A tryptophan, the only one in the target sequence, sits on a strand at a site built from both strands and helix. The target is a HicB-like antitoxin domain-containing protein, and the binder is an antibody Fv.

Target sequence: MRFTAVITKEGKWYIAHCVELGVVSQGRTIEEAQANLKEAVELYIESFGREDLPESSCEVILYPFEVAI

Starting Fv: VH: QVQLKESGPGLVAPSQSLSITCTVSGFSLSDYSMNWVRQPPEKGLEWLGMILSSGFATYNSALKSRLSITKDNSKSQVFLKMNSLQTDDTARYYCAMYTGGGTPDYWGQGTLVTVSA VL: NIMMTQSPSSLAVSAGEKVTMSCKSSQSLGKKDGLSSNIAWYQQKPGQSPKLLIYWASDRYSGVPDRFTGSGSGTDFTLTINSVQTEDLAVYYCHQTLFPFTFGGGTKLEIK

The two are predicted to dock like this:
Amino acid sequence: MRFTAVITKEGKWYIAHCVELGVVSQGRTIEEAQANLKEAVELYIESFGREDLPESSCEVILYPFEVAI
Amino acid sequence: QVQLKESGPGLVAPSQSLSITCTVSGFSLSDYSMNWVRQPPEKGLEWLGMILSSGFATYNSALKSRLSITKDNSKSQVFLKMNSLQTDDTARYYCAMYTGGGTPDYWGQGTLVTVSA
Amino acid sequence: NIMMTQSPSSLAVSAGEKVTMSCKSSQSLGKKDGLSSNIAWYQQKPGQSPKLLIYWASDRYSGVPDRFTGSGSGTDFTLTINSVQTEDLAVYYCHQTLFPFTFGGGTKLEIK
């Protein structure tokens, strides 16, 4: 099943959140934050069961765009 | 230096709404996540929710329907709103900067909110 | 939510003694023993805000004395104070940061 991570830098740390589930994790690198988020999501699903997941596929698109300012 | 200070109403009637403001200094809210935690008198700590540096907010699932966390980066303020207060919502309410890793960890002094008829 | 159970609820010891307190989670807090466990320990002295002692099960936060040691993995975690000082009078909370975040009920440490 596909999930989407948004990763932001907060000081020396990278904070990742799962858009679909709202699970949050952190790491010293982007790779660590992603790996920790994956583990957290897997444990979240084990705790709450697959029945708490979105029933249909939910497409999340992160689309960067620019404006003049 | 980093400082966090909560400001709330003190006394609130049941069924009313709570609004608390956390005012911060020494860092930018655009750079760090913030948490709300409460502590009833003589009891333990309860995490209410957090707002990420990006503005994404997430909540304690048991309280989610009653909570809203927002912020104003330009004013260095984070807001907690809670609806439908009952007497068991009486607690000291803290704002705190942390994420669960070895990030900076700072807490305000907390503000007491008493829910009483 | 992940339930965190702390024991004992309170204890009293003399200064210089070793103290061990337990925190158990209702589910695993990490896949790796001791390396990525999503648990922290907080100290709350009377009338004060909580202060971080330990994060990721065993890492001491900046400025925390080395008499404070965190250990454990999976669902079973321990905070140890090797030689208790009088200023260690506090309630100690474990805090899981997997999601949603939760605190344990606390262990009250009294001196003498």
């Amino acid at each position: 099943m596909r999930f989407t991570a948004v990763i932001t830098k907060e000081g020396k740390w990278y904070i990742a959140h799962c858009v679909e589930l709202g699970v949050v994790s952190q790491g010293r690198t982007i790779e660590e934050a992603q790996a920790n988020l994956k583990e957290a999501v897997e444990l979240y699903i084990e705790s709450f069961g697959r029945e708490d997941l979105p029933e249909s596929s939910c497409e999340v698109i992160l689309y960067p765009f620019e404006v003049a300012i | 230096q980093v400082q966090l200070k909560e400001s709330g109403p003190g006394l609130v009637a049941p069924s009313q709404s709570l609004s608390i403001t956390c005012t911060v200094s020494g860092f930018s809210l655009s750079d760090y996540s913030m948490n709300w935690v409460r502590q009833p008198p003589e009891k333990g700590l309860e995490w209410l929710g957090m707002i990420l540096s990006s503005g994404f907010a997430t909540y304690n699932s048991a309280l989610k329907s009653r909570l809203s966390i927002t912020k104003d980066n330009s004013k260095s303020q984070v807001f907690l709103k809670m609806n439908s207060l009952q007497t068991d919502d009486t607690a000291r309410y803290y704002c705190a900067m942390y994420t669960g890793g070895g990030t900076p960890d700072y807490w305000g002094q907390g503000t007491l909110v008493t829910v009483s008829a | 939510n992940i339930m965190m159970t702390q024991s004992p609820s309170s204890l009293a010891v003399s200064a210089g003694e070793k103290v061990t307190m337990s925190c158990k989670s209702s589910q695993s807090l990490g896949k790796k023993d001791g390396l990525s466990s999503n648990i922290a320990w907080y100290q709350q002295k009377p009338g004060q805000s909580p202060k971080l002692l330990i994060y990721w099960a065993s890492d001491r936060y900046s400025g925390v004395p080395d008499r404070f040691t965190g250990s454990g993995s999976g669902t079973d975690f321990t905070l140890t104070i090797n030689s208790v000082q009088t200023e260690d009078l506090a309630v100690y909370y474990c805090h899981q940061t997997l999601f949603p975040f939760t605190f344990g009920g606390g262990t009250k440490l009294e001196i003498k």

All structures and changes in binding described here come from computation, not measurement. Binder residues are marked HC (heavy chain) or LC (light chain) and numbered sequentially along each chain; unmarked residues are the target's.

## Step 1: Two LC loops

LC Leu29Tyr replaces a residue that grazes Leu43, and LC Phe99Leu removes a ring lying against Gly22 and Val23. The pair is predicted to bind worse than the start, which remains the current lead. LC Tyr29 rests on Leu43 and LC Leu99 on Ala40 and Leu43, but LC Lys31 loses its backbone hydrogen bond to Glu39. Either the missing ring or a disturbed CDR-L1 could be responsible.

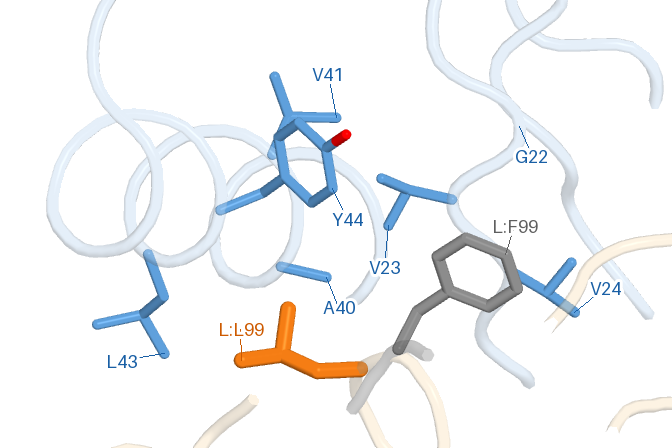
LC Phe99Leu near Gly22, Val23, Ala40 and Leu43, with the old side chain gray, the new one orange and target residues blue. Each close-up shows one of several predicted models, with close polar atoms joined by dashes; only those that persist from model to model count as bonds in the text.

## Step 2: HC 102 and LC 32

HC Gly102Met adds a side chain where glycine brushes Trp13, while LC Lys32Tyr changes a residue with no steady contact. Computed binding stays about level, and neither is kept. HC Met102 meets Trp13 and Gln26, and LC Tyr32 covers Ala35, Glu39 and Glu42, hydrogen-bonding to the last. Extra contacts alone appear insufficient.

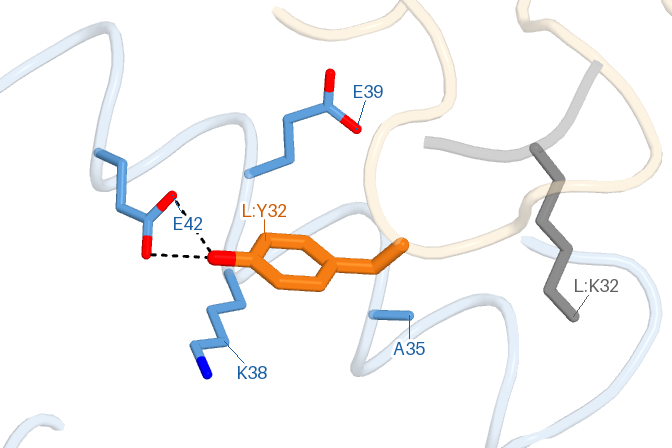
LC Lys32Tyr beside Ala35, Glu39 and Glu42, with the old binder overlaid on the new pose.

## Step 3: Neighbours in CDR-H2

HC Leu52Tyr alters a residue nestled against Ile15, His17 and Val24, and HC Ser53Glu one that hydrogen-bonds to Glu10. Together they are predicted to be severely damaging. No reliable pose emerges, but tyrosine may crowd the strands, and glutamate may repel Glu10.

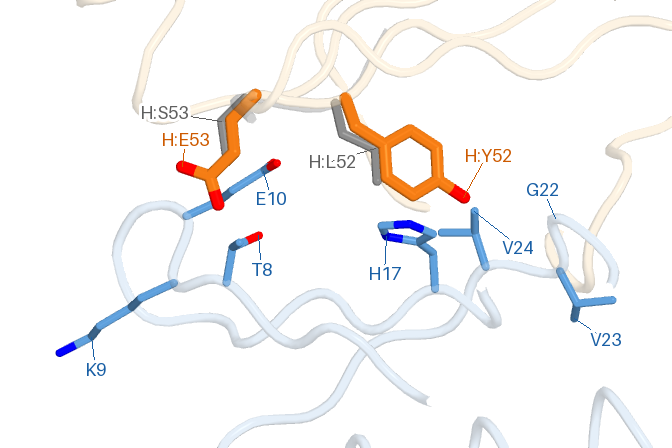
HC Leu52Tyr and HC Ser53Glu superimposed on the earlier pose, near Glu10, His17 and Val24.

## Step 4: HC 33 and HC 100

HC Ser33Leu replaces another hydrogen-bond partner of Glu10, and HC Gly100Ala a glycine that just reaches Gln26. Computed binding goes down sharply, and the binder cannot be placed with confidence. Trading a hydroxyl for a bulky hydrocarbon beside a carboxylate is a plausible cause, though the alanine may contribute.

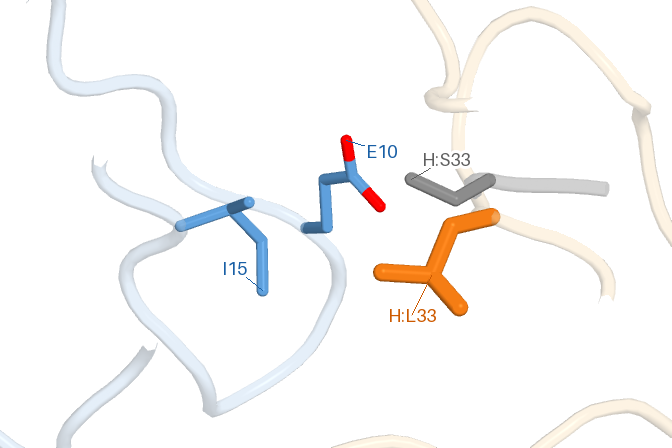
HC Ser33Leu with Glu10 and Ile15.

## Step 5: Two glycines

HC Gly102Asp and LC Gly30His replace glycines in faint contact, the first with Trp13 and the second with Glu39 and Leu43. They are predicted to be tolerated without gain, so the current lead stands. HC Asp102 hydrogen-bonds to Trp13 and forms a salt bridge with Arg28, while LC His30 only skims Glu39. The new polar bonds may merely repay the cost of shedding water.

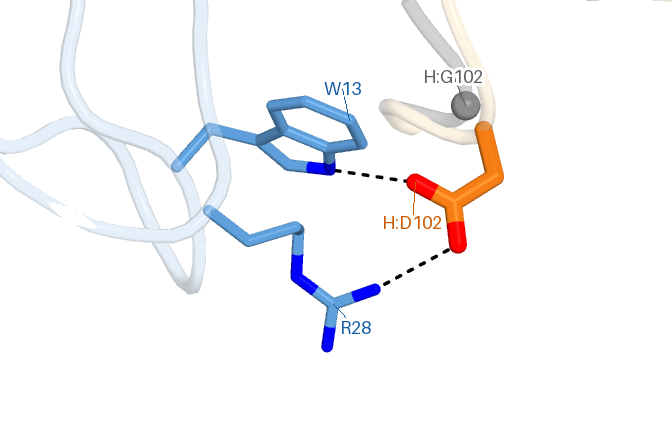
HC Gly102Asp with Trp13 and Arg28.

## Step 6: Position 99 in each chain

HC Thr99Gln changes a residue resting on Ile15, and LC Phe99Leu again takes the ring off Gly22 and Val23. The modelled interaction gets much weaker. Without a trustworthy pose, contacts cannot explain why, although this leucine has now appeared in two setbacks.

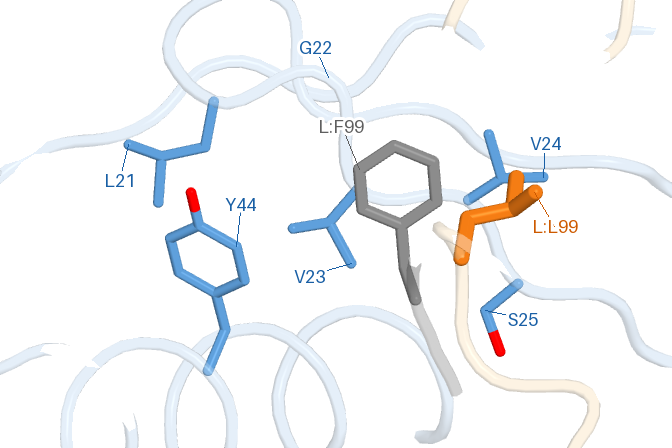
LC Phe99Leu overlaid on the earlier pose, near Gly22, Val23 and Tyr44.

## Step 7: HC 53 and HC 103

HC Ser53Glu, at the serine bonded to Glu10, now comes with HC Thr103Leu, at a threonine touching Trp13. This combination is predicted to destabilize the complex greatly, and its pose is uncertain. Both variants carrying HC Glu53 fare badly, which suggests repulsion from Glu10, though neither isolates it.

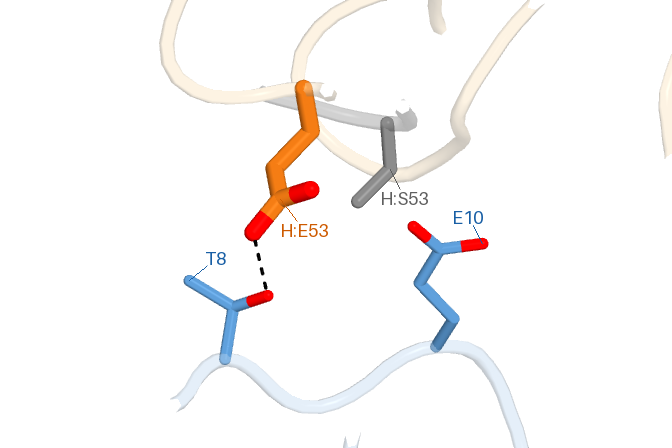
HC Ser53Glu beside Thr8 and Glu10.

## Step 8: HC 99 and LC 34

HC Thr99Gly removes the side chain on Ile15, and LC Gly34Ser adds one where there is no lasting contact. Computed binding goes up, making this the current lead. Neither new residue steadily touches the target. Instead, HC Tyr98 reaches Ile15 and LC Asn38 hydrogen-bonds to Gln26, while HC Thr103 leaves Trp13. The benefit is probably indirect, through altered loop shape.

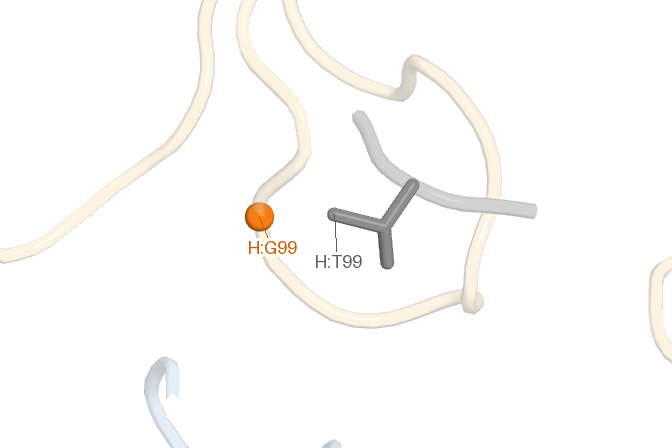
HC Thr99Gly, with the old binder superimposed on the new pose.

## Step 9: The first loop of each chain

HC Asp31Ser changes a residue at the fringe of Glu10 and Gly11, and LC Gly30Gln one that grazes Glu39. The variant is predicted to bind worse than the current lead. HC Ser31 stays peripheral, LC Gln30 finds no steady partner, and LC Gln27 gains contact with Leu43. These contacts do not explain the decline.

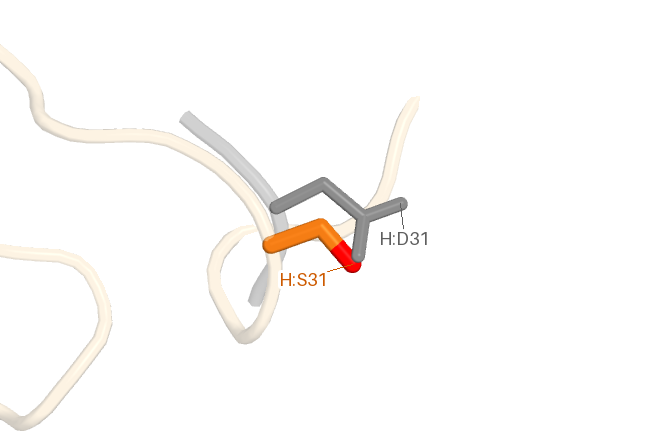
Close-up of HC Asp31Ser.

## Step 10: HC 54 and LC 38

HC Ser54Asp alters a residue without a steady partner, and LC Asn38Arg replaces the asparagine bonded to Gln26. The pair is predicted to stabilize the complex and joins the current lead. The pose shifts: HC Asp54 lies against Thr8, and LC Arg38 forms a salt bridge with Glu39 and a hydrogen bond to the Asn36 backbone. LC Gln27 bonds to Ser47, while LC Thr97 releases Gln26 and HC Tyr98 leaves Ile15. Arginine plausibly suits this acidic helix, but its share of the gain is unknown.

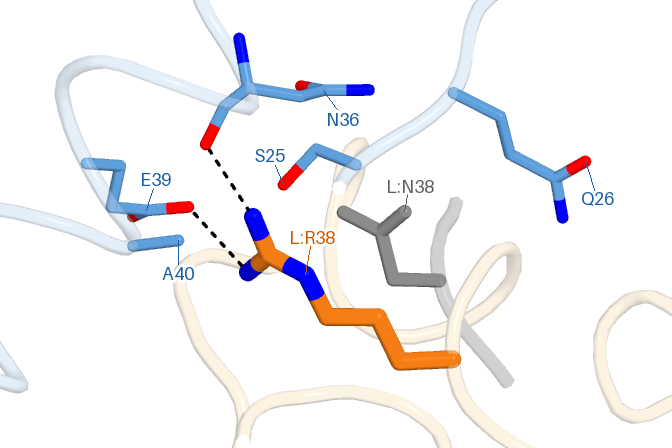
LC Asn38Arg among Gln26, Asn36 and Glu39.

## Step 11: HC 33 and HC 56

HC Ser33Thr adds a methyl to a partner of Glu10, and HC Phe56Ile replaces the ring spanning His17 and Gly22. The modelled interaction gets weaker, so both are dropped. HC Thr33 keeps the Glu10 bonds and HC Met50 reaches Val24, but HC Ile56 holds only His17, and neighbouring residues lose Thr8, Ile15 and Gly22. The flat ring may help seat CDR-H2.

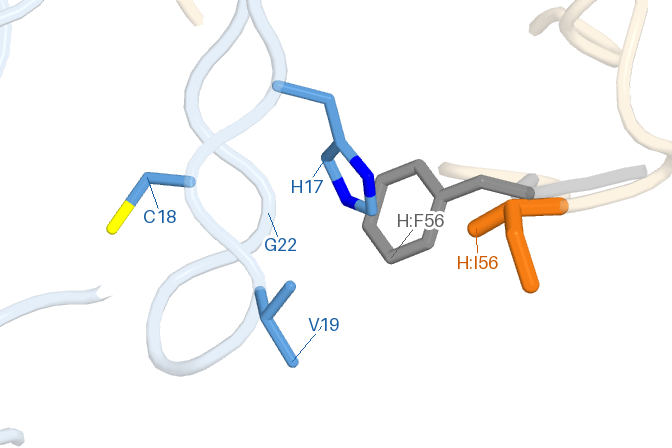
HC Phe56Ile near His17 and Gly22.

## Step 12: HC 33 and HC 98

HC Ser33Thr is tried again at the Glu10 contact, now with HC Tyr98Ser, whose tyrosine has no steady hold on the target. This pairing is predicted to be advantageous and becomes the current lead. The Glu10 bonds persist, HC Met50 again meets Val24, and HC Ser98 makes no lasting contact. The contrast points toward HC Phe56Ile as the problem in step 11, but either mutation could supply the gain here.

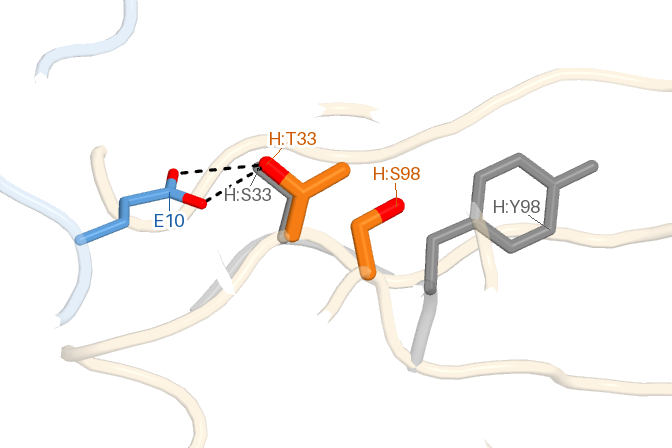
HC Ser33Thr and HC Tyr98Ser, shown with Glu10.

## Step 13: HC 58 and LC 99

HC Thr58His enlarges a residue skimming Gly22 and Val24. With it comes LC Phe99Leu, at a ring that by now lies against Leu43, Tyr44, Ser47 and Phe48. Computed binding goes down steeply. HC His58 engages Gly22 and Val24, but HC Met50 and HC Leu52 lose Val24, and LC Leu99 touches Val24 instead of the helix. Lost helix packing and crowding on the strands may both matter.

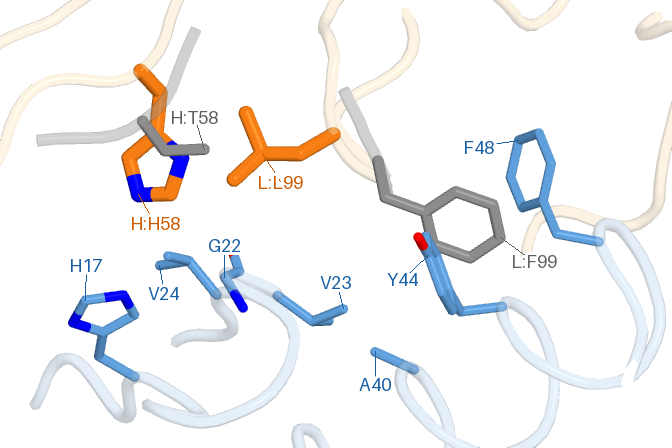
LC Phe99Leu and HC Thr58His with Gly22, Val24, Tyr44 and Phe48.

## Step 14: Two added rings

HC Gly100Tyr fills a position now lacking steady contact, and LC Gln27Phe replaces the amide hydrogen-bonded to Ser47. The result is predicted to be damaging. HC Tyr100 hardly reaches Trp13, LC Phe27 touches Ser47 without bonding, and LC Ser37 loses its backbone hydrogen bond to Gln26. The rings seem a poor exchange for these polar links.

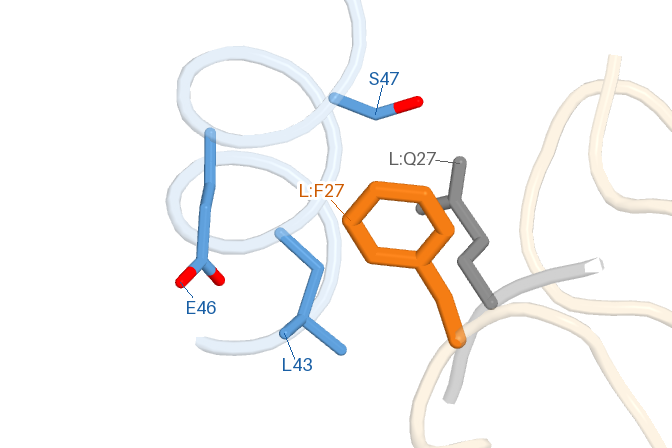
LC Gln27Phe beside Leu43, Glu46 and Ser47.

## Step 15: Two changes of charge

HC Asp54Asn neutralizes the residue against Thr8, and LC Ser34Lys replaces a serine that now hydrogen-bonds to Glu39. The design is predicted to bind worse. HC Asn54 still meets Thr8, but LC Lys34 makes only glancing contact with Glu39. A well-placed hydroxyl may be worth more than a long, mobile cation, though losing the aspartate's charge could also count.

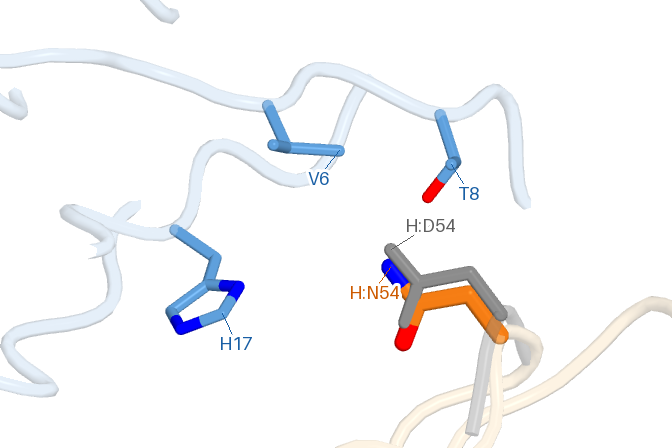
HC Asp54Asn with Val6, Thr8 and His17.

## Step 16: HC 101 and LC 99

HC Gly101Ser changes a glycine brushing Trp13 and Gln26, and LC Phe99Ile replaces the ring on Leu43, Tyr44, Ser47 and Phe48. Relative to the current lead, the modelled interaction gets weaker. LC Ile99 contacts Ala40, Leu43 and Tyr44 but misses Ser47 and Phe48, and LC Ser37 again lets go of Gln26. Like leucine, isoleucine probably lacks the ring's reach.

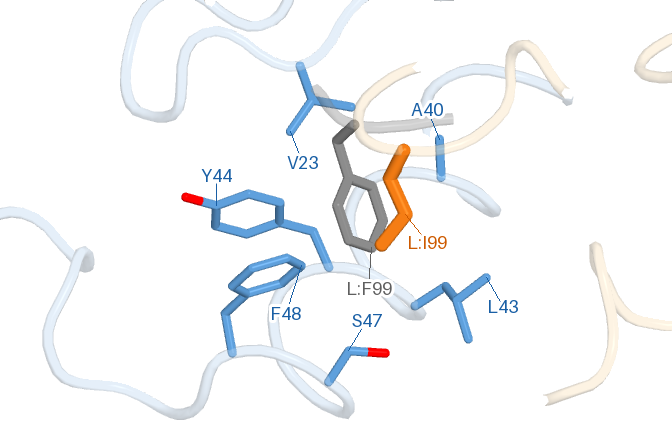
LC Phe99Ile among Ala40, Leu43, Tyr44, Ser47 and Phe48.

## What this target wants

The best design comes from step 12 and is predicted to bind far better than the start, with a confidently modelled interface. It carries HC Ser33Thr, HC Ser54Asp, HC Tyr98Ser, HC Thr99Gly, LC Gly34Ser and LC Asn38Arg.

Final Fv: VH: QVQLKESGPGLVAPSQSLSITCTVSGFSLSDYTMNWVRQPPEKGLEWLGMILSDGFATYNSALKSRLSITKDNSKSQVFLKMNSLQTDDTARYYCAMSGGGGTPDYWGQGTLVTVSA VL: NIMMTQSPSSLAVSAGEKVTMSCKSSQSLGKKDSLSSRIAWYQQKPGQSPKLLIYWASDRYSGVPDRFTGSGSGTDFTLTINSVQTEDLAVYYCHQTLFPFTFGGGTKLEIK

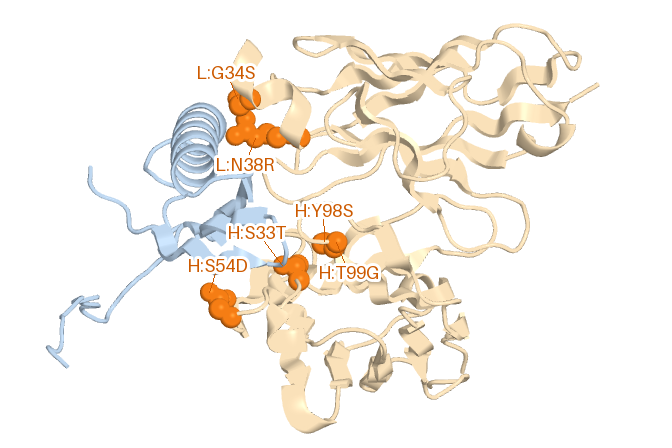
The final complex, with the target pale blue, the binder pale orange and side chains that differ from the start as orange spheres.

Because the mutations came in pairs, preferences at single positions are inferences. On the strands, the predictions favor small hydroxyl side chains at HC 33 and HC 53 to hydrogen-bond with Glu10. Beside them, they favor a hydrophobic patch of HC Met50, HC Leu52 and HC Phe56 over Ile15, His17, Gly22 and Val24, with HC Asp54 against Thr8. LC Trp56 covers Trp13 and LC Leu98 covers Ala40 and Leu43, though neither was varied.

Along the helix, the predictions favor an aromatic ring at LC 99, an amide at LC 27 for Ser47, and arginine at LC 38 with serine at LC 34 for Glu39. They argue against acidic or bulky replacements for the Glu10 partners, and against aliphatic substitutes for HC Phe56 or LC Phe99. Larger CDR-H3 residues bring no predicted gain, whereas smaller ones at HC 98 and HC 99 each accompany an improvement.